The target was the putative effector protein CSEP0137 from Blumeria.

Target sequence: MKLLHQASIIAFLCHLVTVSATRHYVCPQGKTFEEEYIEGLRDDVIYRRQTLLRVIGVHDTRPLYEIENVTVGSVTHYFVLSIDLPTMAFQVMEKAGDNYLECDLR

Starting nanobody (VHH), numbered sequentially rather than by an antibody scheme: QVQLVESGGGLVQAGGSLRLSCAASGFTSPILLMAWYRQAPGKEREWVAAIVNSSGKTKYADSVKGRFTISRDNAKNTVYLQMNSLKPEDTAVYYCYVVSEYDYWGQGTQVTVSA

Modelled complex:
């Protein structure tokens, strides 16, 4: 096997190893989101890529963006990205009724 | 159709003042937050100021505190940015940003501050 073929296989394997498992946001009802997916949504809001999320409210200077919703029985659960526009800090939350519960990054 | 129209930009000497306006029309849902952003050539768009519609609460970027004032005229559905003590570093295209059911951007108005 030629040296260049061996180097290409090694570089490919090294690339695969650097693309490892990521953390997830875990919401109280069990819904999960990959960290990279949430960061992509935040970047879309902050840098105004072509994707716009629906706004379900504003707390102070923090718009609340609907990531998705699911209805279980008669209750709709909203999964929410909250971004503080001045600082770019964000949270992922679950809204059920009037309650907002934080989704934990794990 | 939602429209945001910025006006009031122009050329001004350092230390001068300008007042920007953003007239909002075509909204079918309540406006929740209005803000100003700016973008200088070769730089990323940055937040300048915001006003929360329900409370009237305002926030400012540190670089403009004490010099800029955001306000709203509810009767005209218009947001203003009063810019005092202008510096060459304030030179940028200023964009109106409105949060309602979705986010909306204006087309921008140029502000140029000469030394």
């Amino acid at each position: 096997m030629k040296l260049l073929h061996q180097a290409s296989i090694i570089a490919f394997l090294c690339h695969l190893v650097t693309v490892s498992a990521t953390r997830h946001y875990v919401c109280p009802q069990g819904k999960t989101f990959e960290e990279e997916y949430i960061e992509g949504l935040r970047d879309d809001v902050i840098y105004r890529r072509q994707t716009l999320l629906r706004v379900i409210g504003v707390h102070d200077t923090r718009p609340l963006y609907e990531i998705e919703n699911v209805t279980v029985g008669s209750v709709t659960h909203y999964f929410v990205l909250s971004i503080d526009l001045p600082t770019m800090a964000f949270q992922v939350m679950e809204k059920a009724g009037d309650n907002y519960l934080e989704c934990d990054l794990r | 159709q939602v429209q945001l129209v910025e006006s009031g930009g122009g050329l001004v000497q350092a230390g001068g003042s300008l007042r920007l306006s953003c007239a909002a029309s075509g909204f079918t849902s309540p406006i929740l937050l209005m803000a100003w952003y700016r973008q200088a050539p070769g730089k990323e768009r940055e937040w300048v100021a915001a006003i929360v519609n329900s409370s009237g609460k305002t926030k400012y970027a540190d670089s403009v505190k004490g010099r800029f004032t955001i306000s709203r005229d509810n009767a005209k559905n218009t947001v203003y940015l009063q810019m005092n003590s202008l510096k060459p570093e304030d030179t940028a295209v200023y964009y109106c940003y409105v949060v309602s059911e979705y986010d909306y951007w204006g087309q921008g108005t140029q502000v140029t501050v000469s030394a």

All structures and binding outcomes described here were predicted by computation, not measured.

## Variant 1: a lysine in CDR2

The first edit to the binder was K to D at position 59. The lysine formed a salt bridge with target D60 and rested against target T61. The edit weakened predicted affinity, and the starting design remained the parent sequence. The aspartate made no lasting contact with the target, probably because it was shorter and carried the same charge as D60.

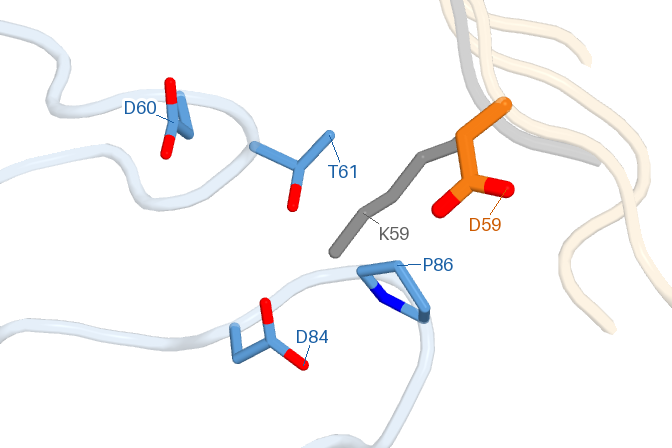
K to D at binder position 59 near target D60 and T61, with the old side chain in gray, the new one in orange and target residues in blue. Here and below, any dashes link polar atoms that lie close in one sampled model; the text follows the consensus of the predictions, so the two can differ.

## Variant 2: a leucine in CDR1

This variant changed L to K at position 33, where the leucine lay against target V58, T61 and L85. Modelling suggested that the edit severely hindered recognition, and it was dropped. The binder could no longer be placed reliably on the target, so no new contacts could be assigned. A charged amine was probably costly to bury among these largely nonpolar neighbours.

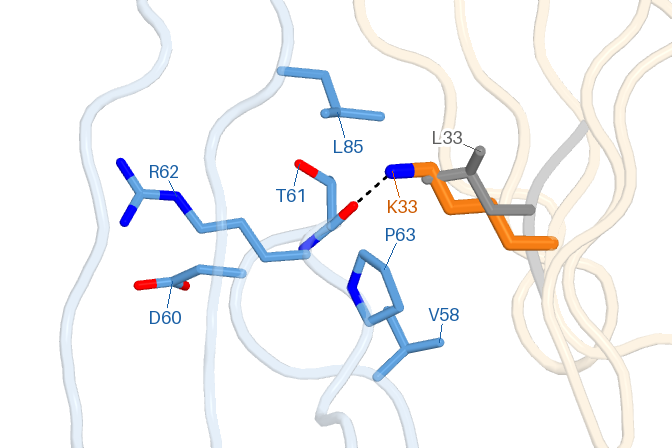
L to K at binder position 33, with target V58, T61 and L85.

## Variant 3: tyrosine 97

In CDR3, the edit was Y to T at position 97. The tyrosine was hydrogen-bonded to target Y65. In the prediction the change seemed to hurt binding, and the parent sequence stood. No dependable binding geometry emerged. Threonine also has a hydroxyl, but holds it close to the backbone, so it presumably could neither reach Y65 nor fill the space left by the ring.

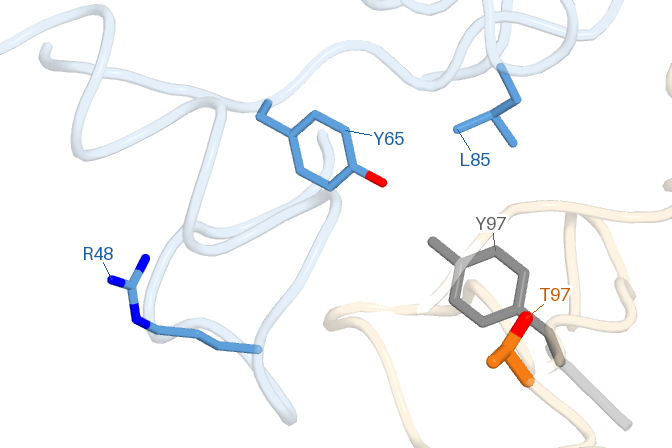
Y to T at binder position 97, with target R48, Y65 and L85.

## Variant 4: a glutamate in CDR3

Next came E to D at position 101. The glutamate lay against target R54, while its backbone was hydrogen-bonded to that of target V55. The result was improved predicted binding, and this variant became the parent sequence.

The aspartate kept the backbone bond but gave up the contact with R54, and binder W105 lost its packing against target R48. These contacts did not explain the gain. One possibility is that a shorter side chain had less freedom to lose on binding.

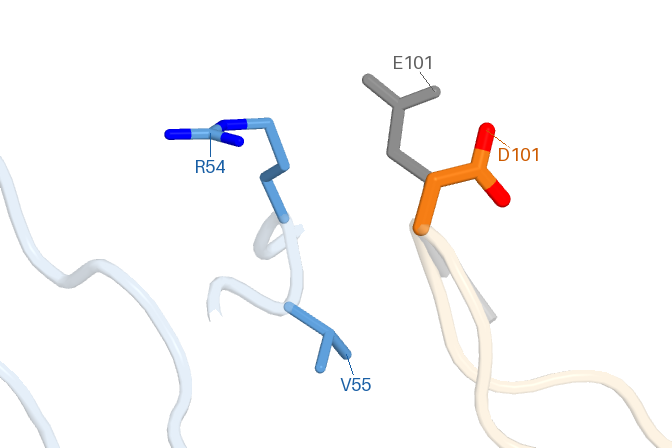
E to D at binder position 101, with target R54 and V55.

## Variant 5: tyrosine 102

The edit Y to F at position 102 removed the hydroxyl from a CDR3 ring that sat against target L52, L53 and R54. Carrying it, the binder was expected to attach about as firmly as before, and the tyrosine was kept. Phenylalanine met the same target residues, suggesting that the ring supplied the useful contact. Binder W105 lost a hydrogen bond to the backbone of target R48 and its packing against R49, at no evident cost.

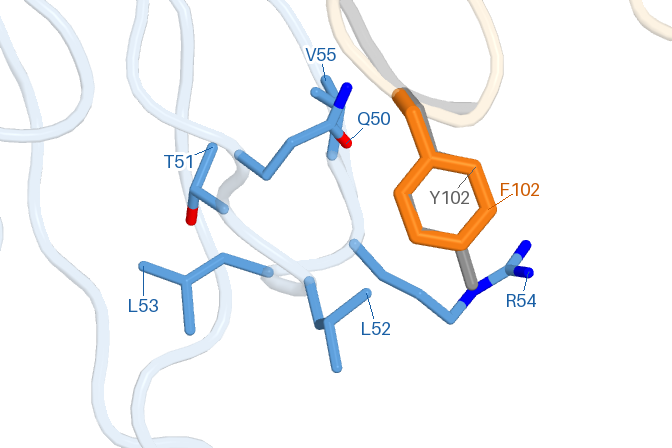
Y to F at binder position 102, beside target L52, L53 and R54.

## Variant 6: a valine in CDR3

Here the edit was V to E at position 99. The valine nestled among target V55, V58 and P63. Predicted affinity fell sharply, and the edit was discarded. The complex had no trustworthy arrangement from which to read contacts. A likely cause was that the carboxylate would have to shed water to enter a hydrophobic patch that offered no compensating charge.

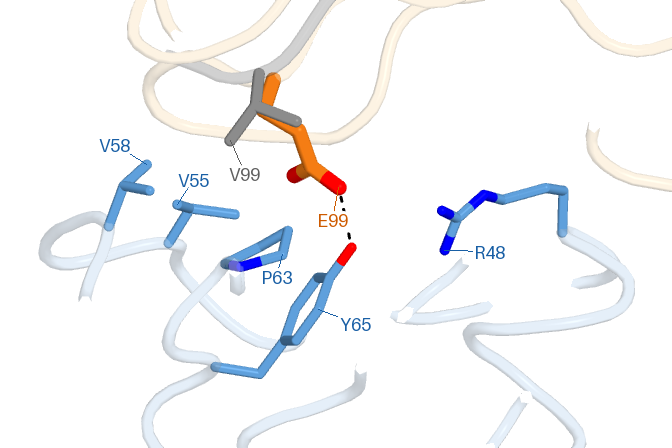
V to E at binder position 99, with target V55, V58 and P63.

## Variant 7: valine 99 again

The same valine, in contact with target V55, V58 and P63, was the site of V to Y at position 99. The model indicated that this edit greatly impaired recognition, so the parent sequence was unchanged. Again the binder's placement was uncertain. Tyrosine is uncharged but much larger than valine, and the two variants together suggested that the patch needed a side chain that was both compact and nonpolar.

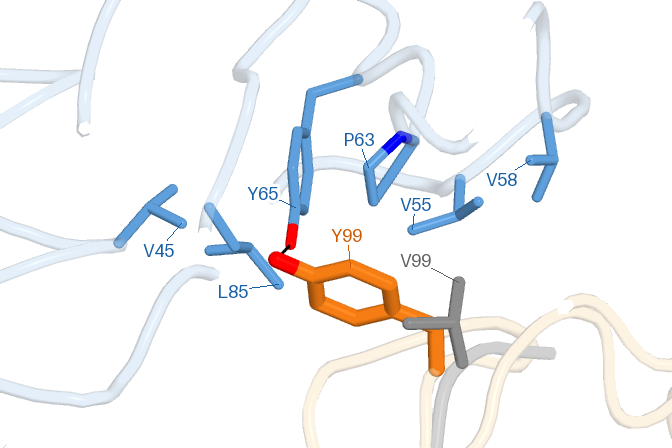
V to Y at binder position 99, with target V55, V58, P63 and Y65.

## Variant 8: aspartate 103

This CDR3 edit was D to N at position 103. The aspartate was hydrogen-bonded to the backbone of target T51 and to target Y65, against which it also packed. The change seemed to matter little for computed binding and was not carried forward.

Asparagine kept the Y65 interactions and engaged T51 through packing and hydrogen bonds from its own backbone. Binder Y37 and W105 gained hydrogen bonds to the backbones of target L85 and I46, respectively, and binder Y104 met target Q50. Meanwhile, binder L32 left target G57, and W105 lost its bond to target R48. Gains and losses may have cancelled, and the negative charge appeared dispensable.

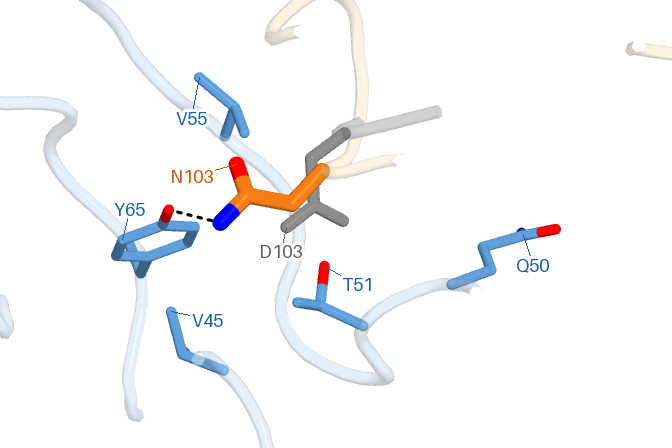
D to N at binder position 103, with target Q50, T51 and Y65.

## Variant 9: leucine 32

In CDR1, the edit was L to E at position 32. The leucine rested on target G57 and V58. On balance, predicted binding improved, and the variant became the new parent sequence.

Glutamate retained only the V58 contact. Framework residue E44 of the binder came to lie against target Y47, while binder W105 lost its hydrogen bond to the backbone of target R48. No new salt bridge accounted for the gain. Position 32 may have been exposed enough for the carboxylate to stay in water while its methylene groups touched V58.

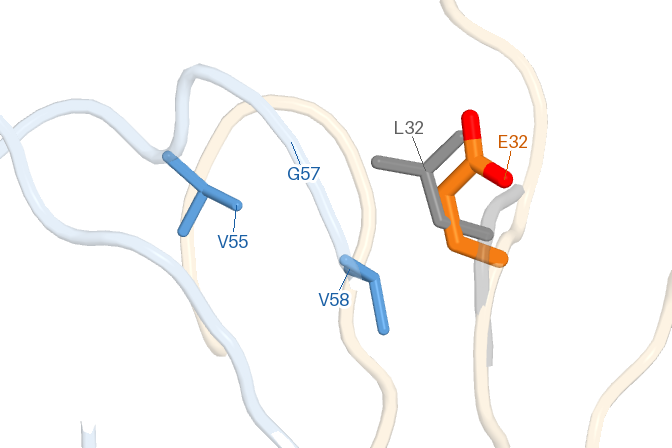
L to E at binder position 32, near target G57 and V58.

## Variant 10: lysine 59 again

The edit was K to Y at position 59. In this parent sequence, the lysine paired with target D60 and both touched and hydrogen-bonded to target T61. With tyrosine, the binder was predicted to hold on with much the same strength, and lysine was retained.

Tyrosine formed a hydrogen bond to D60 and lay against T61, although binder K57 lost its own salt bridge to D60. Set beside the aspartate variant, this implied that a neutral donor with enough reach could stand in for the positive charge.

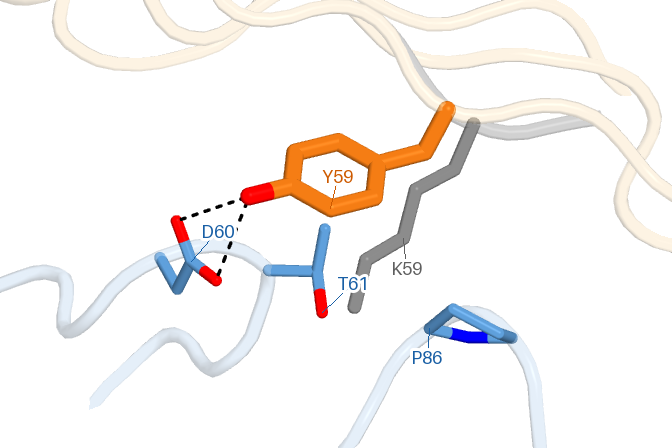
K to Y at binder position 59, with target D60, T61 and P86.

## Variant 11: aspartate 103 again

This variant changed D to S at position 103, where the aspartate now packed against target Y65 and was hydrogen-bonded to it. The edit raised predicted affinity substantially and was adopted into the parent sequence.

Serine preserved both interactions with Y65, and its backbone formed hydrogen bonds with target T51. Binder Y37 bonded to the backbone of target L85 and packed against M88, while binder Y102 reached target Q50. The contact of binder E44 with target Y47 disappeared, as did the bond from binder K59 to target T61.

Asparagine had also removed the charge and made similar bonds to T51 and L85 without benefit, albeit in an earlier parent sequence. Serine's smaller size was therefore a plausible reason for the difference, perhaps letting CDR3 settle more comfortably against the target loop.

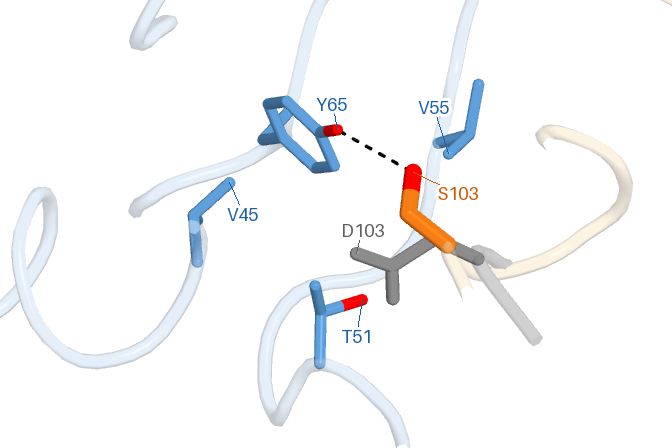
D to S at binder position 103, with target T51, V55 and Y65.

## Variant 12: aspartate 101

The next edit was D to S at position 101, whose contact was the hydrogen bond between its backbone and that of target V55. The calculation suggested that recognition was essentially unaffected, and aspartate stayed. Serine made the same bond, so the acidic group seemed to contribute little despite the nearby target R54.

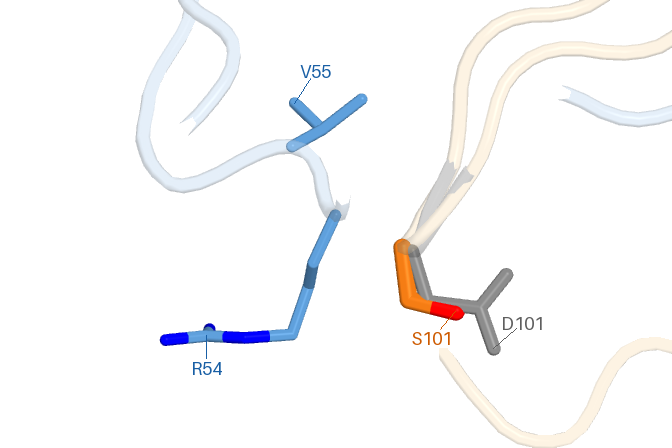
D to S at binder position 101, with target R54 and V55.

## Variant 13: a serine in CDR3

The edit S to T at position 100 added a methyl group to a residue that only grazed target V55. It appeared to make no real difference to predicted binding and was not kept. Threonine was just as marginally involved, which probably left the extra methyl with little to touch.

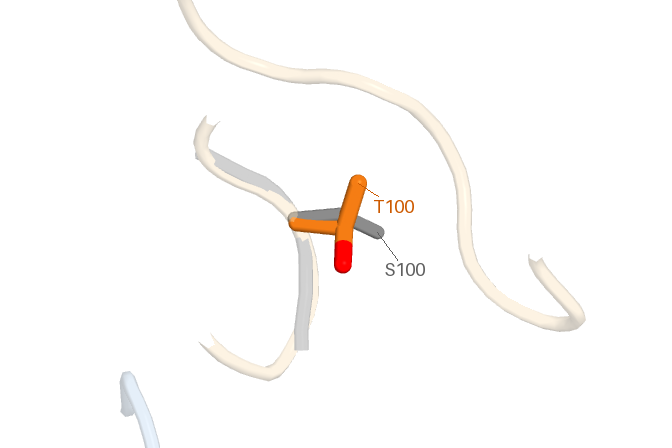
S to T at binder position 100, with no target residue close enough to be shown.

## Variant 14: aspartate 101 again

With D to A at position 101, the residue bonded to the backbone of target V55 was cut back to a methyl side chain. The computed outcome was about equal binding, and the parent sequence stood. Alanine preserved the backbone bond. The similar behaviour of aspartate, serine and alanine suggested that this position worked through its main chain, with the longer glutamate a less comfortable occupant.

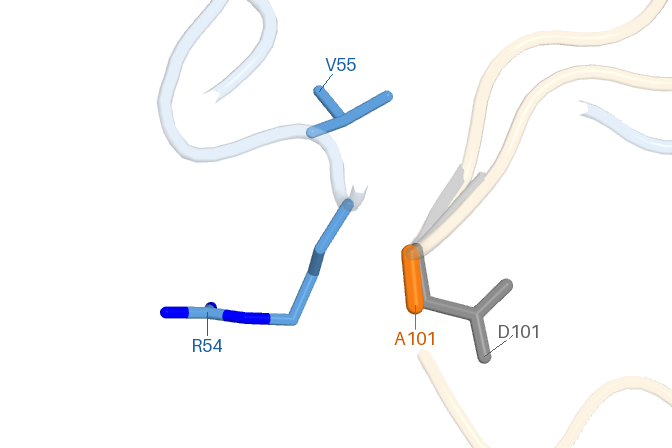
D to A at binder position 101, with target R54 and V55.

## Variant 15: leucine 33 again

This edit was L to W at position 33, where the leucine now lay against target T61 and L85. Bearing tryptophan, the binder was expected to attach far less firmly, and the edit was rejected. The new side chain touched the same two residues, so the contacts alone did not explain the loss. The bulky indole may have crowded the site. Together with the lysine variant, this pointed to a need for moderate size as well as hydrophobicity.

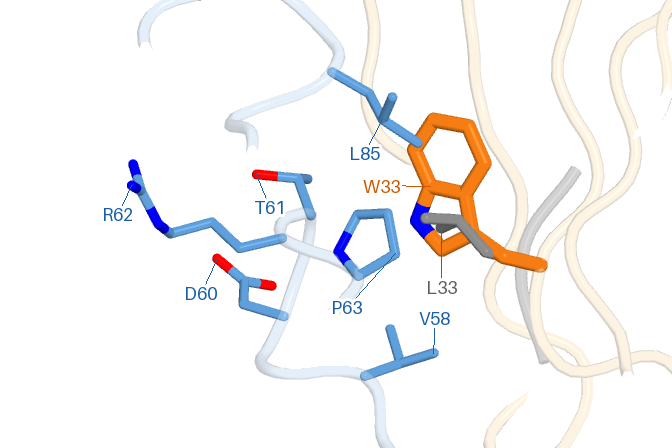
L to W at binder position 33, with target V58, T61, P63 and L85.

## Variant 16: a valine in CDR2

The edit was V to N at position 52, where the valine made only glancing contact with target D60 and T61. Predicted affinity stayed about where it was, and valine was retained. Asparagine formed a hydrogen bond to the backbone of D60, but binder K59 lost its salt bridge to that residue. One polar interaction may simply have been traded for another.

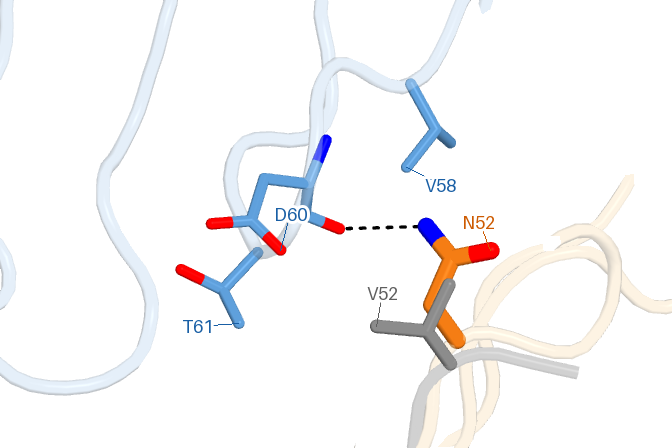
V to N at binder position 52, near target V58, D60 and T61.

## What the predictions favored

The best design combined E to D at position 101, L to E at position 32 and D to S at position 103. It was predicted to bind far better than the starting nanobody, with a confidently modelled interface.

Final sequence: QVQLVESGGGLVQAGGSLRLSCAASGFTSPIELMAWYRQAPGKEREWVAAIVNSSGKTKYADSVKGRFTISRDNAKNTVYLQMNSLKPEDTAVYYCYVVSDYSYWGQGTQVTVSA

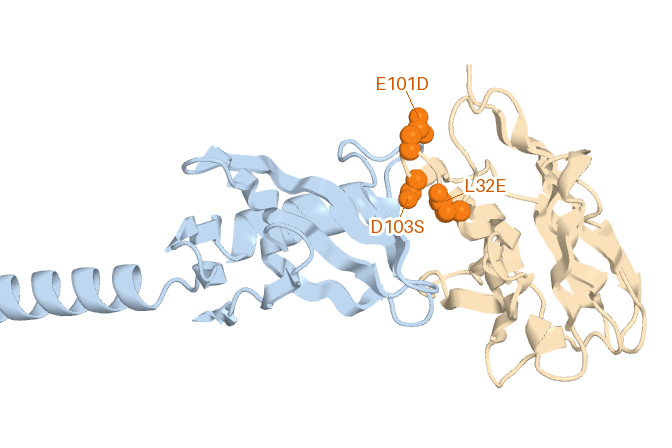
The whole final complex, with the target in pale blue, the binder in pale orange and side chains that differ from the start as orange spheres.

The predictions favored a binder that laid CDR3 along the target loop from R49 to V55, secured by backbone hydrogen bonds at binder positions 101, 103 and 105. A short side chain suited position 101, and either tyrosine or phenylalanine served at 102. At 103, serine, small and still able to bond to target Y65, gave the largest predicted gain. Binder Y97 also bonded to Y65, and threonine was a poor substitute.

The nonpolar contacts were the least forgiving. The predictions favored valine at binder position 99, against target V55 and P63, and leucine at 33, against target T61 and L85. Framework residues Y37, W47 and W105, which were never edited, added packing around target L85, P86, M88 and R49.

Elsewhere there was more latitude. Glutamate was preferred to leucine at binder position 32, and the edits at 52 and 100 changed little. Target D60 paired with binder K57 and K59, though tyrosine could replace the latter. The choices to avoid, according to the predictions, were an acid at 59, loss of the tyrosine's reach at 97 and, above all, charged or bulky side chains at 33 and 99.